The target is an ArsR family transcriptional regulator from Streptomyces.

Target sequence, whose residues carry no prefix: MAATPAADPAAEPAHPDVDRPHVDRLELVEVLAALGHPVRLEIVRRLASGSEAFCGEVVPDLPRSSVTHHLKTLYESGVITRRPAGRRLYLALRRDDLELRFPGLLALVLG

Starting antibody Fv, with heavy (H:) and light (L:) chains each numbered sequentially: VH: QVQLVQSGAEVKKPGASVKVSCKAFGYTFTRYTIHWVRQAPGQGLEWVGWINPNNGDTNYAQKFQGRVTMTRDTSISTAYMELSRLRSDDTAVYYCARRYFIGTAFAIWGQGTMVTVSS VL: DIQMTQSPSSVSASVGDRVTIACRASESTDSRVNWYQQRPGKAPQLLIYADDKLQSGVPSRFSGSGSGTDFTLTINSLQPEDFATYYCQQLSYGVATFGGGTKLEIK

Co-folded model of the target and the binder:
């Protein structure tokens, strides 16, 4: 068995996203609440078609305040990741984490 | 396969309204935003607005607020643009276009509908 | 709204020439810019999307580039069928805008 070095990567990534829950702490009710909005369902459907996309390509139709609100809700529930890269914000569905924690949920919700 | 087919040319008098249709073929109509773009004779492309066919949400260019209404009928995969209180400078070809599922480009365009406003 | 200023408004060139068309956004933005070709009497056709990606079926002599507020479309080795008007376009926060167009005339 190999011991994990001082950056504690076995327990958490070295500089984790501070606002998103780890897969072990995903809660069904919070995930369902985040998915329970037509706009957020649309965002998730778009992200499910690929791996990672620039925010401006996923939600080019939404006003800035709406973008901020909906992405925050999806991020904090653990449904999506956010990765800043320069002035852009890249989004991805936490597909593997959601499937691990709630098998079959995404397929049921997205149809 | 994937295409947008628009209604035929219209001739209208000032003060009237026109309703242009845009029927979608070959894809799931409710999944893609439809944009409307017009082009007056000899002029450039001018964005009019969009409709999300899934929920009916719209957004219009400020210039058209209060005169344009975009609707859809999901049972026949058709989007509509209605422009009221027509005036001669509304004479244009009106296009519908489908935005990419992810992205900002308009990859699929209707053939255009000529609307002529003359007395 | 983000204004897209396109230049030149027209250009005359010969077959085989290299032509560059510029588009400038009024604000520094992370929006991606798209380019269209419109032949007389026809609907616009997408050439370049997301600044520099070639749409399927578009010849490789077309290319796009740009960053910040400055974007370009380049046509290498101009062909007779490239006689057309070219438009740039962006979409951000629910509002799309087109550049004013560049009419390309073949000498």
């Amino acid at each position: 068995m190999a011991a994990t070095p001082a950056a504690d990567p076995a327990a958490e990534p070295a500089h984790p996203d501070v606002d998103r829950p780890h897969v072990d702490r995903l809660e069904l009710v919070e995930v369902l609440a985040a998915l329970g909005h037509p706009v957020r369902l649309e965002i998730v459907r778009r992200l499910a078609s690929g791996s990672e996309a620039f925010c401006g390509e996923v939600v080019p139709d939404l006003p800035r305040s709406s973008v901020t609100h909906h992405l925050k809700t999806l991020y904090e529930s653990g449904v999506i990741t956010r990765r800043p890269a320069g002035r852009r914000l890249y989004l991805a569905l936490r597909r593997d984490d959601l499937e691990l924690r709630f098998p079959g949920l995404l397929a049921l919700v997205l149809g | 396969q994937v295409q947008l087919v628009q209604s035929g040319a219209e001739v209208k008098k000032p003060g009237a309204s026109v309703k242009v249709s845009c029927k979608a073929f070959g894809y799931t109509f409710t999944r893609y935003t439809i944009h409307w773009v017009r082009q007056a004779p000899g002029q450039g492309l001018e964005w009019v607005g969009w409709i999300n066919p899934n929920n009916g949400d719209t957004n219009y260019a400020q210039k058209f607020q209060g005169r344009v209404t975009m609707t859809r009928d999901t049972s026949i995969s058709t989007a509509y643009m209605e422009l009221s209180r027509l005036r001669s400078d509304d004479t244009a070809v009106y296009y519908c276009a489908r935005r990419y599922f992810i992205g900002t480009a308009f990859a699929i365009w209707g053939q255009g509908t000529m609307v002529t406003v003359s007395s | 709204d983000i204004q897209m200023t396109q230049s030149p408004s027209s250009v005359s060139a010969s077959v085989g020439d290299r032509v560059t068309i510029a588009c400038r956004a009024s604000e520094s933005t992370d929006s991606r810019v798209n380019w269209y070709q419109q032949r007389p009497g026809k609907a616009p056709q997408l050439l370049i999307y997301a600044d520099d990606k070639l749409q399927s079926g578009v010849p490789s002599r077309f290319s796009g580039s740009g960053s910040g507020t400055d974007f370009t479309l380049t046509i290498n080795s101009l062909q007779p069928e490239d006689f057309a008007t070219y438009y740039c376009q962006q979409l951000s926060y629910g509002v799309a805008t087109f550049g004013g167009g560049t009419k390309l005339e073949i000498k």

All structures and binding outcomes here are computed, not measured.

What happens if we change H:Phe101 to Gln and L:Gly94 to Pro? The phenylalanine, in CDR-H3, rests against the target's Arg45, Arg46 and Ser49, while the glycine, in CDR-L3, shares a backbone hydrogen bond with Pro60. The pair is predicted to be severely damaging, and no reliable binding pose emerges. Proline has no backbone NH and restricts the loop, which may break that bond, although losing the aromatic ring could also contribute. The starting antibody remains the working design.

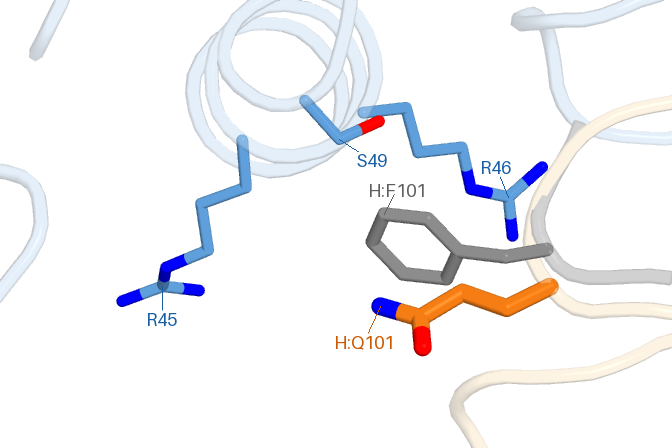
H:Phe101 to Gln, with the old side chain gray, the new one orange, and target Arg45, Arg46 and Ser49 blue. The close-ups each come from a single predicted structure, whose polar contacts are dashed; only those that persist from model to model count as bonds in the text.

How does CDR-L3 respond to L:Leu91 to Ile with L:Gly94 to Phe? Both old residues meet Pro60, the leucine by packing and the glycine through its backbone. The calculation strongly disfavors this step and cannot place the antibody with confidence. A bulky ring, or branching closer to the backbone, may distort the loop around Pro60.

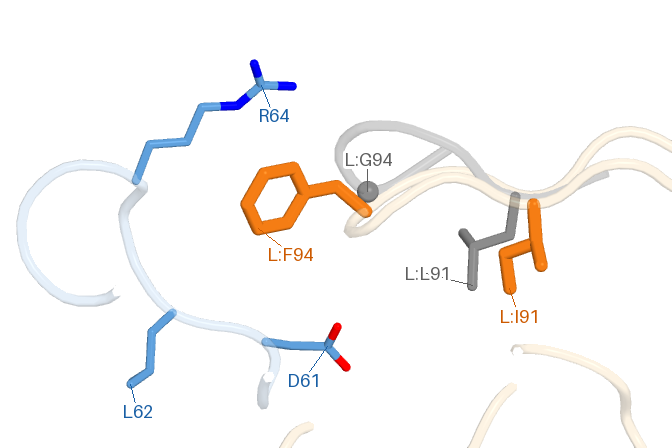
L:Gly94 to Phe and L:Leu91 to Ile beside target Asp61, Leu62 and Arg64, with the old binder overlaid on the new pose.

What about two glutamates, H:Thr33 to Glu and L:Asp30 to Glu? The CDR-H1 threonine hydrogen-bonds to Asp61; the CDR-L1 aspartate touches Phe54 and has a backbone hydrogen bond with Arg88. This variant is expected to be a much weaker binder, and its pose is uncertain. Repulsion between H:Glu33 and Asp61 is a plausible cause, though the two edits cannot be separated.

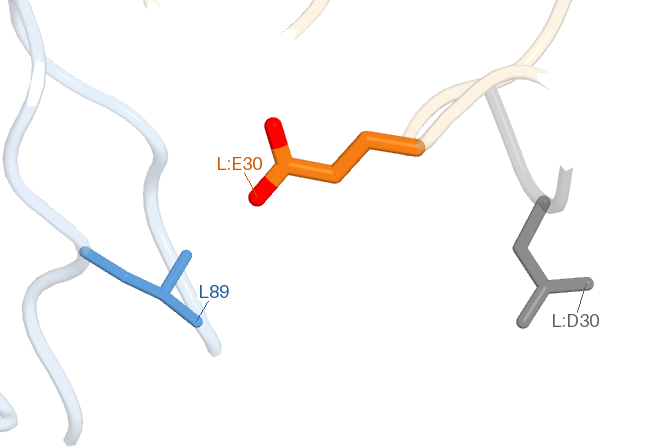
L:Asp30 to Glu with target Leu89, the old binder superimposed on the new pose.

How do two lysines fare, L:Arg32 to Lys and L:Ala50 to Lys? The CDR-L1 arginine forms a salt bridge with Glu57 while lying against the like-charged Arg88, and the CDR-L2 alanine just grazes Glu57. The step is predicted to be damaging. There is no dependable pose to inspect, but extra positive charge near Arg88 may be unwelcome.

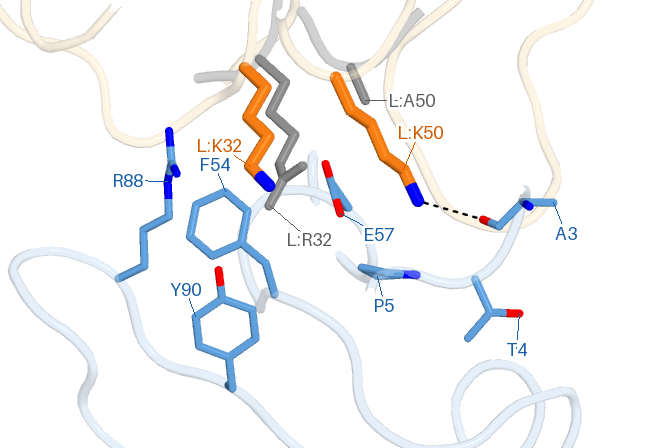
L:Arg32 to Lys and L:Ala50 to Lys, with target residues including Phe54, Glu57 and Arg88.

What follows from H:Thr33 to Trp together with H:Trp50 to Tyr? Both positions engage Asp61, the threonine with a hydrogen bond and the CDR-H2 tryptophan by packing. The combination is heavily disfavored by the calculation, leaving the complex poorly defined. A large indole may crowd the aspartate where a small polar group fitted, and tyrosine may not replace the original packing.

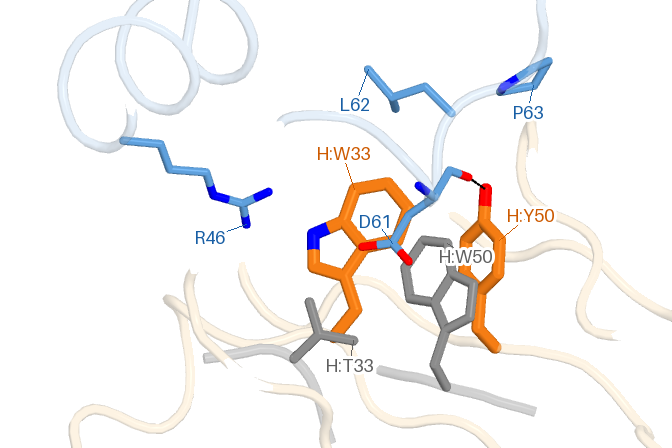
H:Thr33 to Trp and H:Trp50 to Tyr among target Arg46, Asp61, Leu62 and Pro63.

What if CDR-H3 takes H:Phe101 to Pro and H:Ile102 to Met? The phenylalanine covers Arg45, Arg46 and Ser49, and the isoleucine leans on Arg46 and Glu57. These edits are predicted to be tolerated, with essentially no change, so the working design stays. H:Pro101 makes a backbone hydrogen bond with Arg46, and H:Met102 sits against Arg46 and Val58. The new contacts may offset the lost ring.

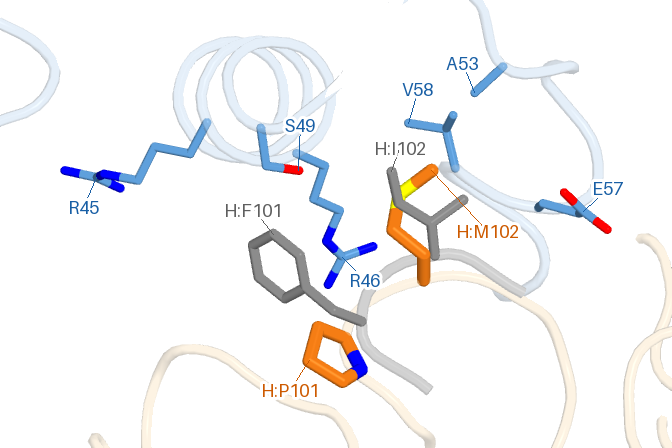
H:Phe101 to Pro and H:Ile102 to Met, with target residues including Arg45, Arg46, Glu57 and Val58.

Now, what do you expect from H:Phe101 to Trp and L:Arg32 to Pro? Again we replace the ring lying on Arg45, Arg46 and Ser49, this time along with the arginine that pairs with Glu57 beside Arg88. The step is predicted to be advantageous, and both edits enter the working design. H:Trp101 still covers Arg45 and Arg46, adding a backbone hydrogen bond with Arg46 and a hydrogen bond to Ser49. L:Pro32 gives up the salt bridge and nestles against Phe54 and Glu57. Indole offers arginines a broad aromatic face and carries an NH donor, while proline removes a positive charge next to Arg88. Either effect could explain the gain.

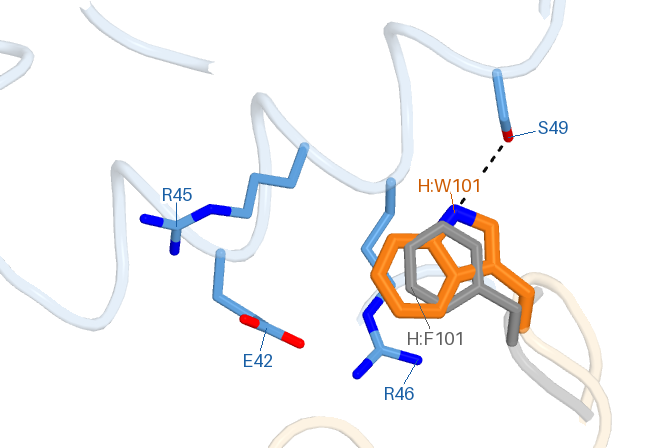
H:Phe101 to Trp beside target Glu42, Arg45, Arg46 and Ser49.

From here, where do H:Arg31 to Val and H:Gly103 to Ala lead? The CDR-H1 arginine lies against Arg45 despite their like charges and has a backbone hydrogen bond with Arg46. The CDR-H3 glycine bonds to Glu57, backbone to backbone. A far weaker binder is expected, with no trustworthy pose. Even a methyl group might obstruct that close backbone approach, and valine lacks the arginine's reach.

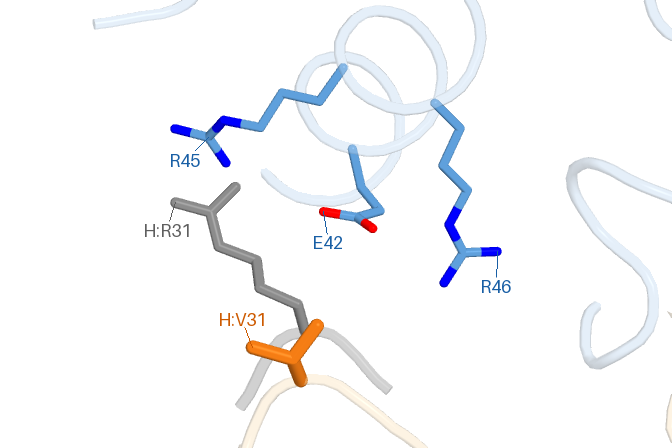
H:Arg31 to Val with target Glu42, Arg45 and Arg46.

And if H:Gly103 to Ala is paired with L:Ser92 to Met? The glycine holds the Glu57 backbone, whereas the CDR-L3 serine only brushes Pro60. This is predicted to be very damaging, and the binding arrangement is unresolved. Suspicion falls on the alanine shared with the previous step, although neither step tests it alone.

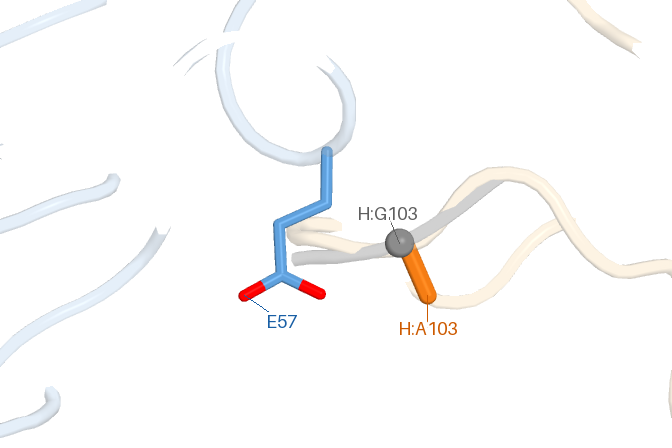
H:Gly103 to Ala next to target Glu57.

What comes of replacing two glycines, H:Gly103 to Arg and L:Gly94 to Ile? They make main-chain hydrogen bonds with Glu57 and Pro60, respectively. The calculation sharply disfavors the pair and finds no convincing pose. Glycine permits close approaches and unusual backbone angles, which these bonds may require.

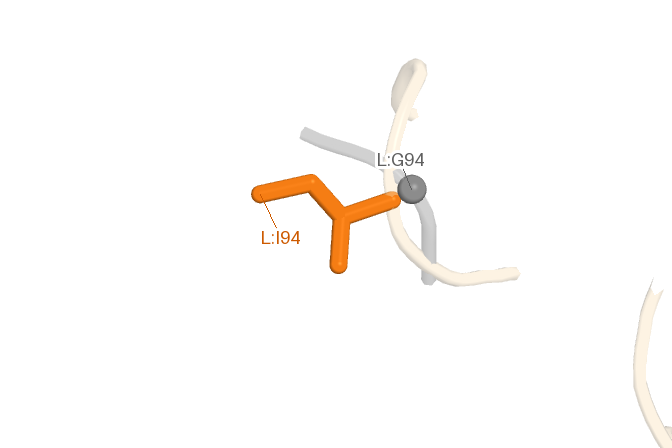
L:Gly94 to Ile, with the old binder overlaid on the new pose.

How about H:Thr33 to Asn with L:Leu91 to Ser? The threonine touches and hydrogen-bonds to Asp61, and the leucine rests on Pro60. The result is expected to be a stronger binder and becomes the working design. H:Asn33 keeps the Asp61 bond, while L:Ser91 has no lasting target contact. Elsewhere, H:Arg31 gains a salt bridge with Glu42, H:Arg99 is no longer close to the like-charged Arg46, and H:Thr104 loses its contact with Pro60. The loops may settle into a better charge arrangement, but we cannot credit either edit alone.

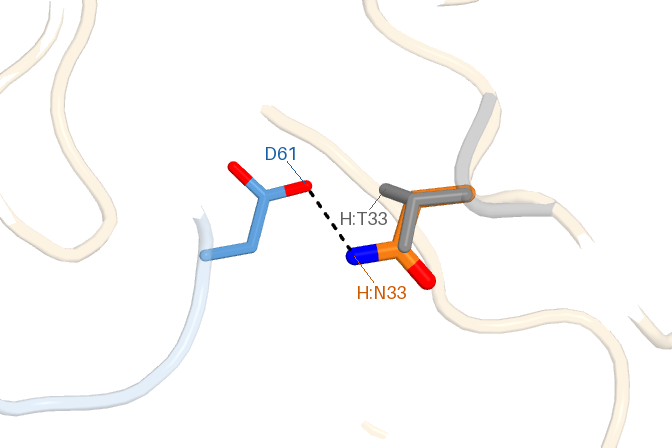
H:Thr33 to Asn beside target Asp61.

What is the effect of H:Gly103 to Lys and L:Asp51 to Gln? The glycine still bonds to the Glu57 backbone, and the CDR-L2 aspartate forms a salt bridge with Arg88. The predicted damage is large, and no pose is well supported. Lysine may crowd the backbone contact, while neutral glutamine cannot preserve the charge pair.

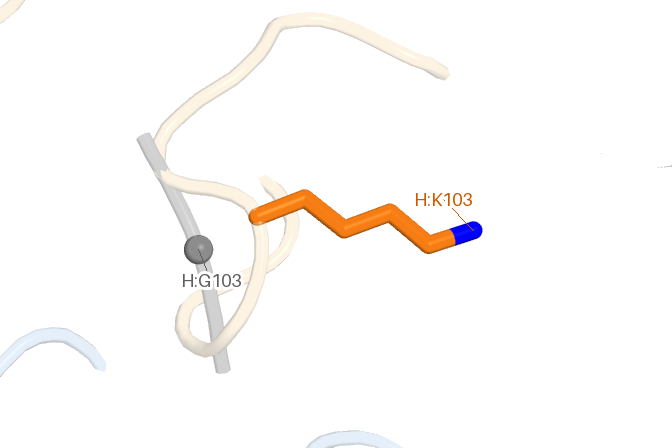
H:Gly103 to Lys, with the old binder superimposed on the new pose.

Which way do H:Arg31 to Asp and L:Pro32 to Tyr move the design? The arginine now engages Glu42, Arg45 and Arg46, and the proline sits against Phe54 and Glu57. This step is strongly disfavored by the calculation, and the antibody's placement is doubtful. Aspartate might suit Arg45, but it probably repels Glu42; tyrosine may also be too large for the proline's niche.

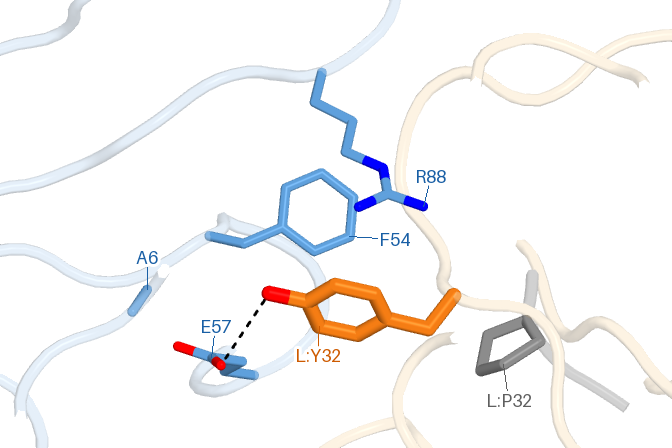
L:Pro32 to Tyr with target Ala6, Phe54, Glu57 and Arg88.

What would you predict for L:Ser28 to Arg and L:Asp51 to Ser? The CDR-L1 serine scarcely reaches Arg87, and the aspartate pairs with Arg88. A weaker binder is expected. L:Arg28 presses against Arg87, bringing like charges together, and L:Ser51 makes no consistent contact. Trading an attraction for a repulsion probably outweighs the added packing.

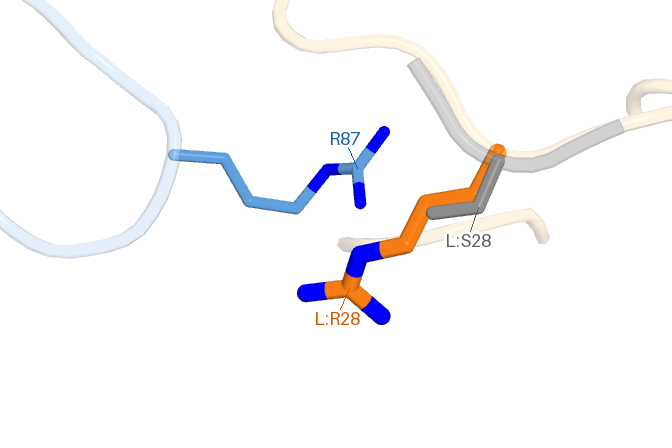
L:Ser28 to Arg beside target Arg87.

What if we make H:Arg31 to Gln and L:Asp51 to Lys? Each old residue supplies a salt bridge, to Glu42 and Arg88 respectively. The edits are predicted to be highly damaging, and no clear pose remains. The likely explanation is that both bridges disappear while the lysine brings positive charge toward Arg88.

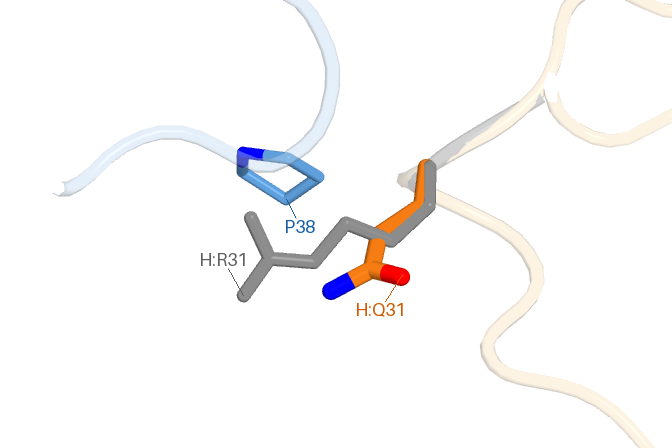
H:Arg31 to Gln with target Pro38, the old binder overlaid on the new pose.

How does H:Arg31 to Ser with H:Ile102 to Leu compare? The arginine contacts Glu42, Arg45 and Arg46, and the isoleucine fits against Arg46, Glu57 and Val58. The calculation disfavors this variant. H:Ser31 retains only the backbone bond with Arg46. H:Leu102 keeps Arg46 and Val58 but exchanges Glu57 for Ala53, and L:Pro32 also loses touch with Glu57. The missing salt bridge and looser packing around Glu57 could both matter.

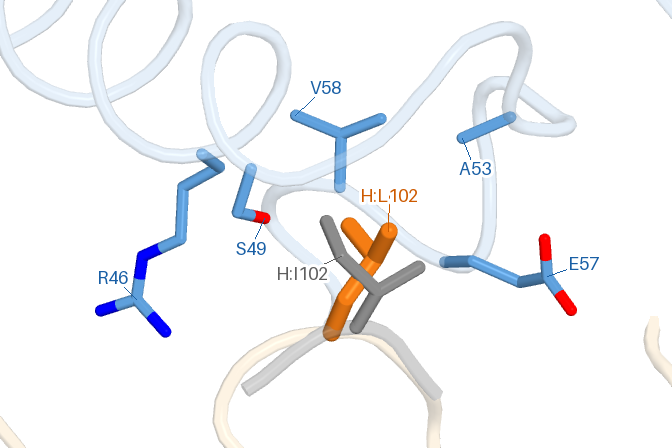
H:Ile102 to Leu among target Arg46, Ser49, Ala53, Glu57 and Val58.

What do H:Tyr32 to Leu and L:Asp30 to Pro do? The CDR-H1 tyrosine has only a glancing contact with Arg46; the aspartate lies against Phe54, Arg87 and Arg88, with a backbone bond to Arg88. The variant is expected to be a much weaker binder. Yet both new residues keep those contacts. Elsewhere, H:Trp101 loses its backbone bond with Arg46, and H:Arg31 gains packing against Glu42. These changes hardly explain so large a drop, though removing a negative charge beside two arginines may contribute.

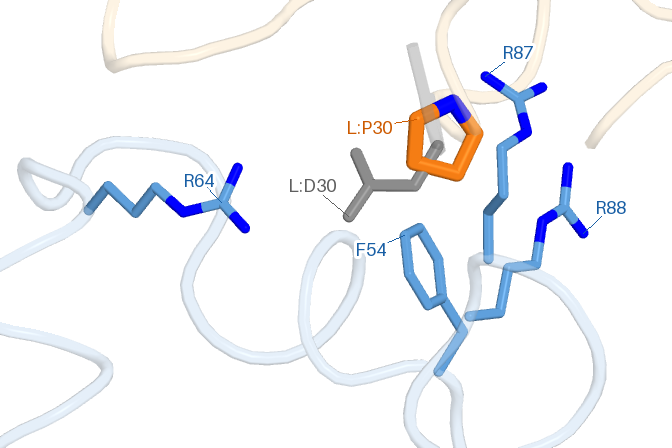
L:Asp30 to Pro with target Phe54, Arg64, Arg87 and Arg88.

The best design overall carries H:Thr33 to Asn, H:Phe101 to Trp, L:Arg32 to Pro and L:Leu91 to Ser. It is strongly favored over the start by the calculation, and its interface is predicted with confidence.

Final sequence: VH: QVQLVQSGAEVKKPGASVKVSCKAFGYTFTRYNIHWVRQAPGQGLEWVGWINPNNGDTNYAQKFQGRVTMTRDTSISTAYMELSRLRSDDTAVYYCARRYWIGTAFAIWGQGTMVTVSS VL: DIQMTQSPSSVSASVGDRVTIACRASESTDSPVNWYQQRPGKAPQLLIYADDKLQSGVPSRFSGSGSGTDFTLTINSLQPEDFATYYCQQSSYGVATFGGGTKLEIK

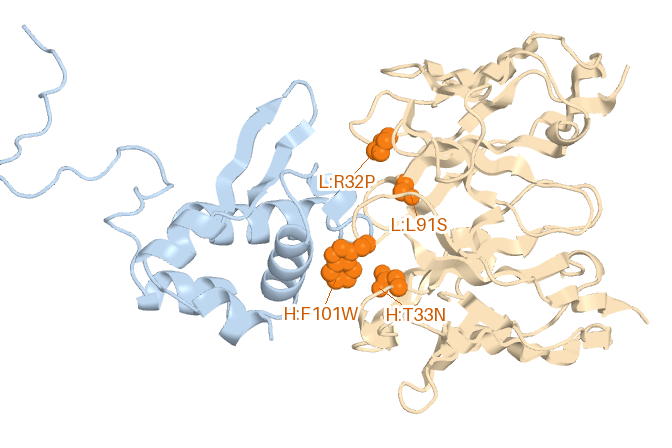
The whole final complex, with the target pale blue, the binder pale orange, and side chains that differ from the start as orange spheres.

So what does this target want from a binder? Along the helix bearing Glu42, Arg45, Arg46 and Ser49, the predictions favor H:Arg31 for its salt bridge and a broad, hydrogen-bonding ring such as H:Trp101, although a ring there is not indispensable. Hydrophobic H:Ile102 and compact, uncharged L:Pro32 pack around Glu57, joined by H:Thr104. Asp61 suits a small polar partner such as H:Asn33, supported by H:His35, H:Trp50 and the positive H:Arg99. The basic patch at Arg87 and Arg88 suits the acidic L:Asp30 and L:Asp51, while aromatic L:Tyr93 covers Pro63, Arg64 and Val67.

The predictions also favor keeping H:Gly103 and L:Gly94 for their backbone bonds, since every variant replacing either fares far worse. They argue against bulk or negative charge facing Asp61, added positive charge near Arg87 and Arg88, and loss of the bridge to Glu42. Because every step changes two residues, each preference for a single position remains an inference.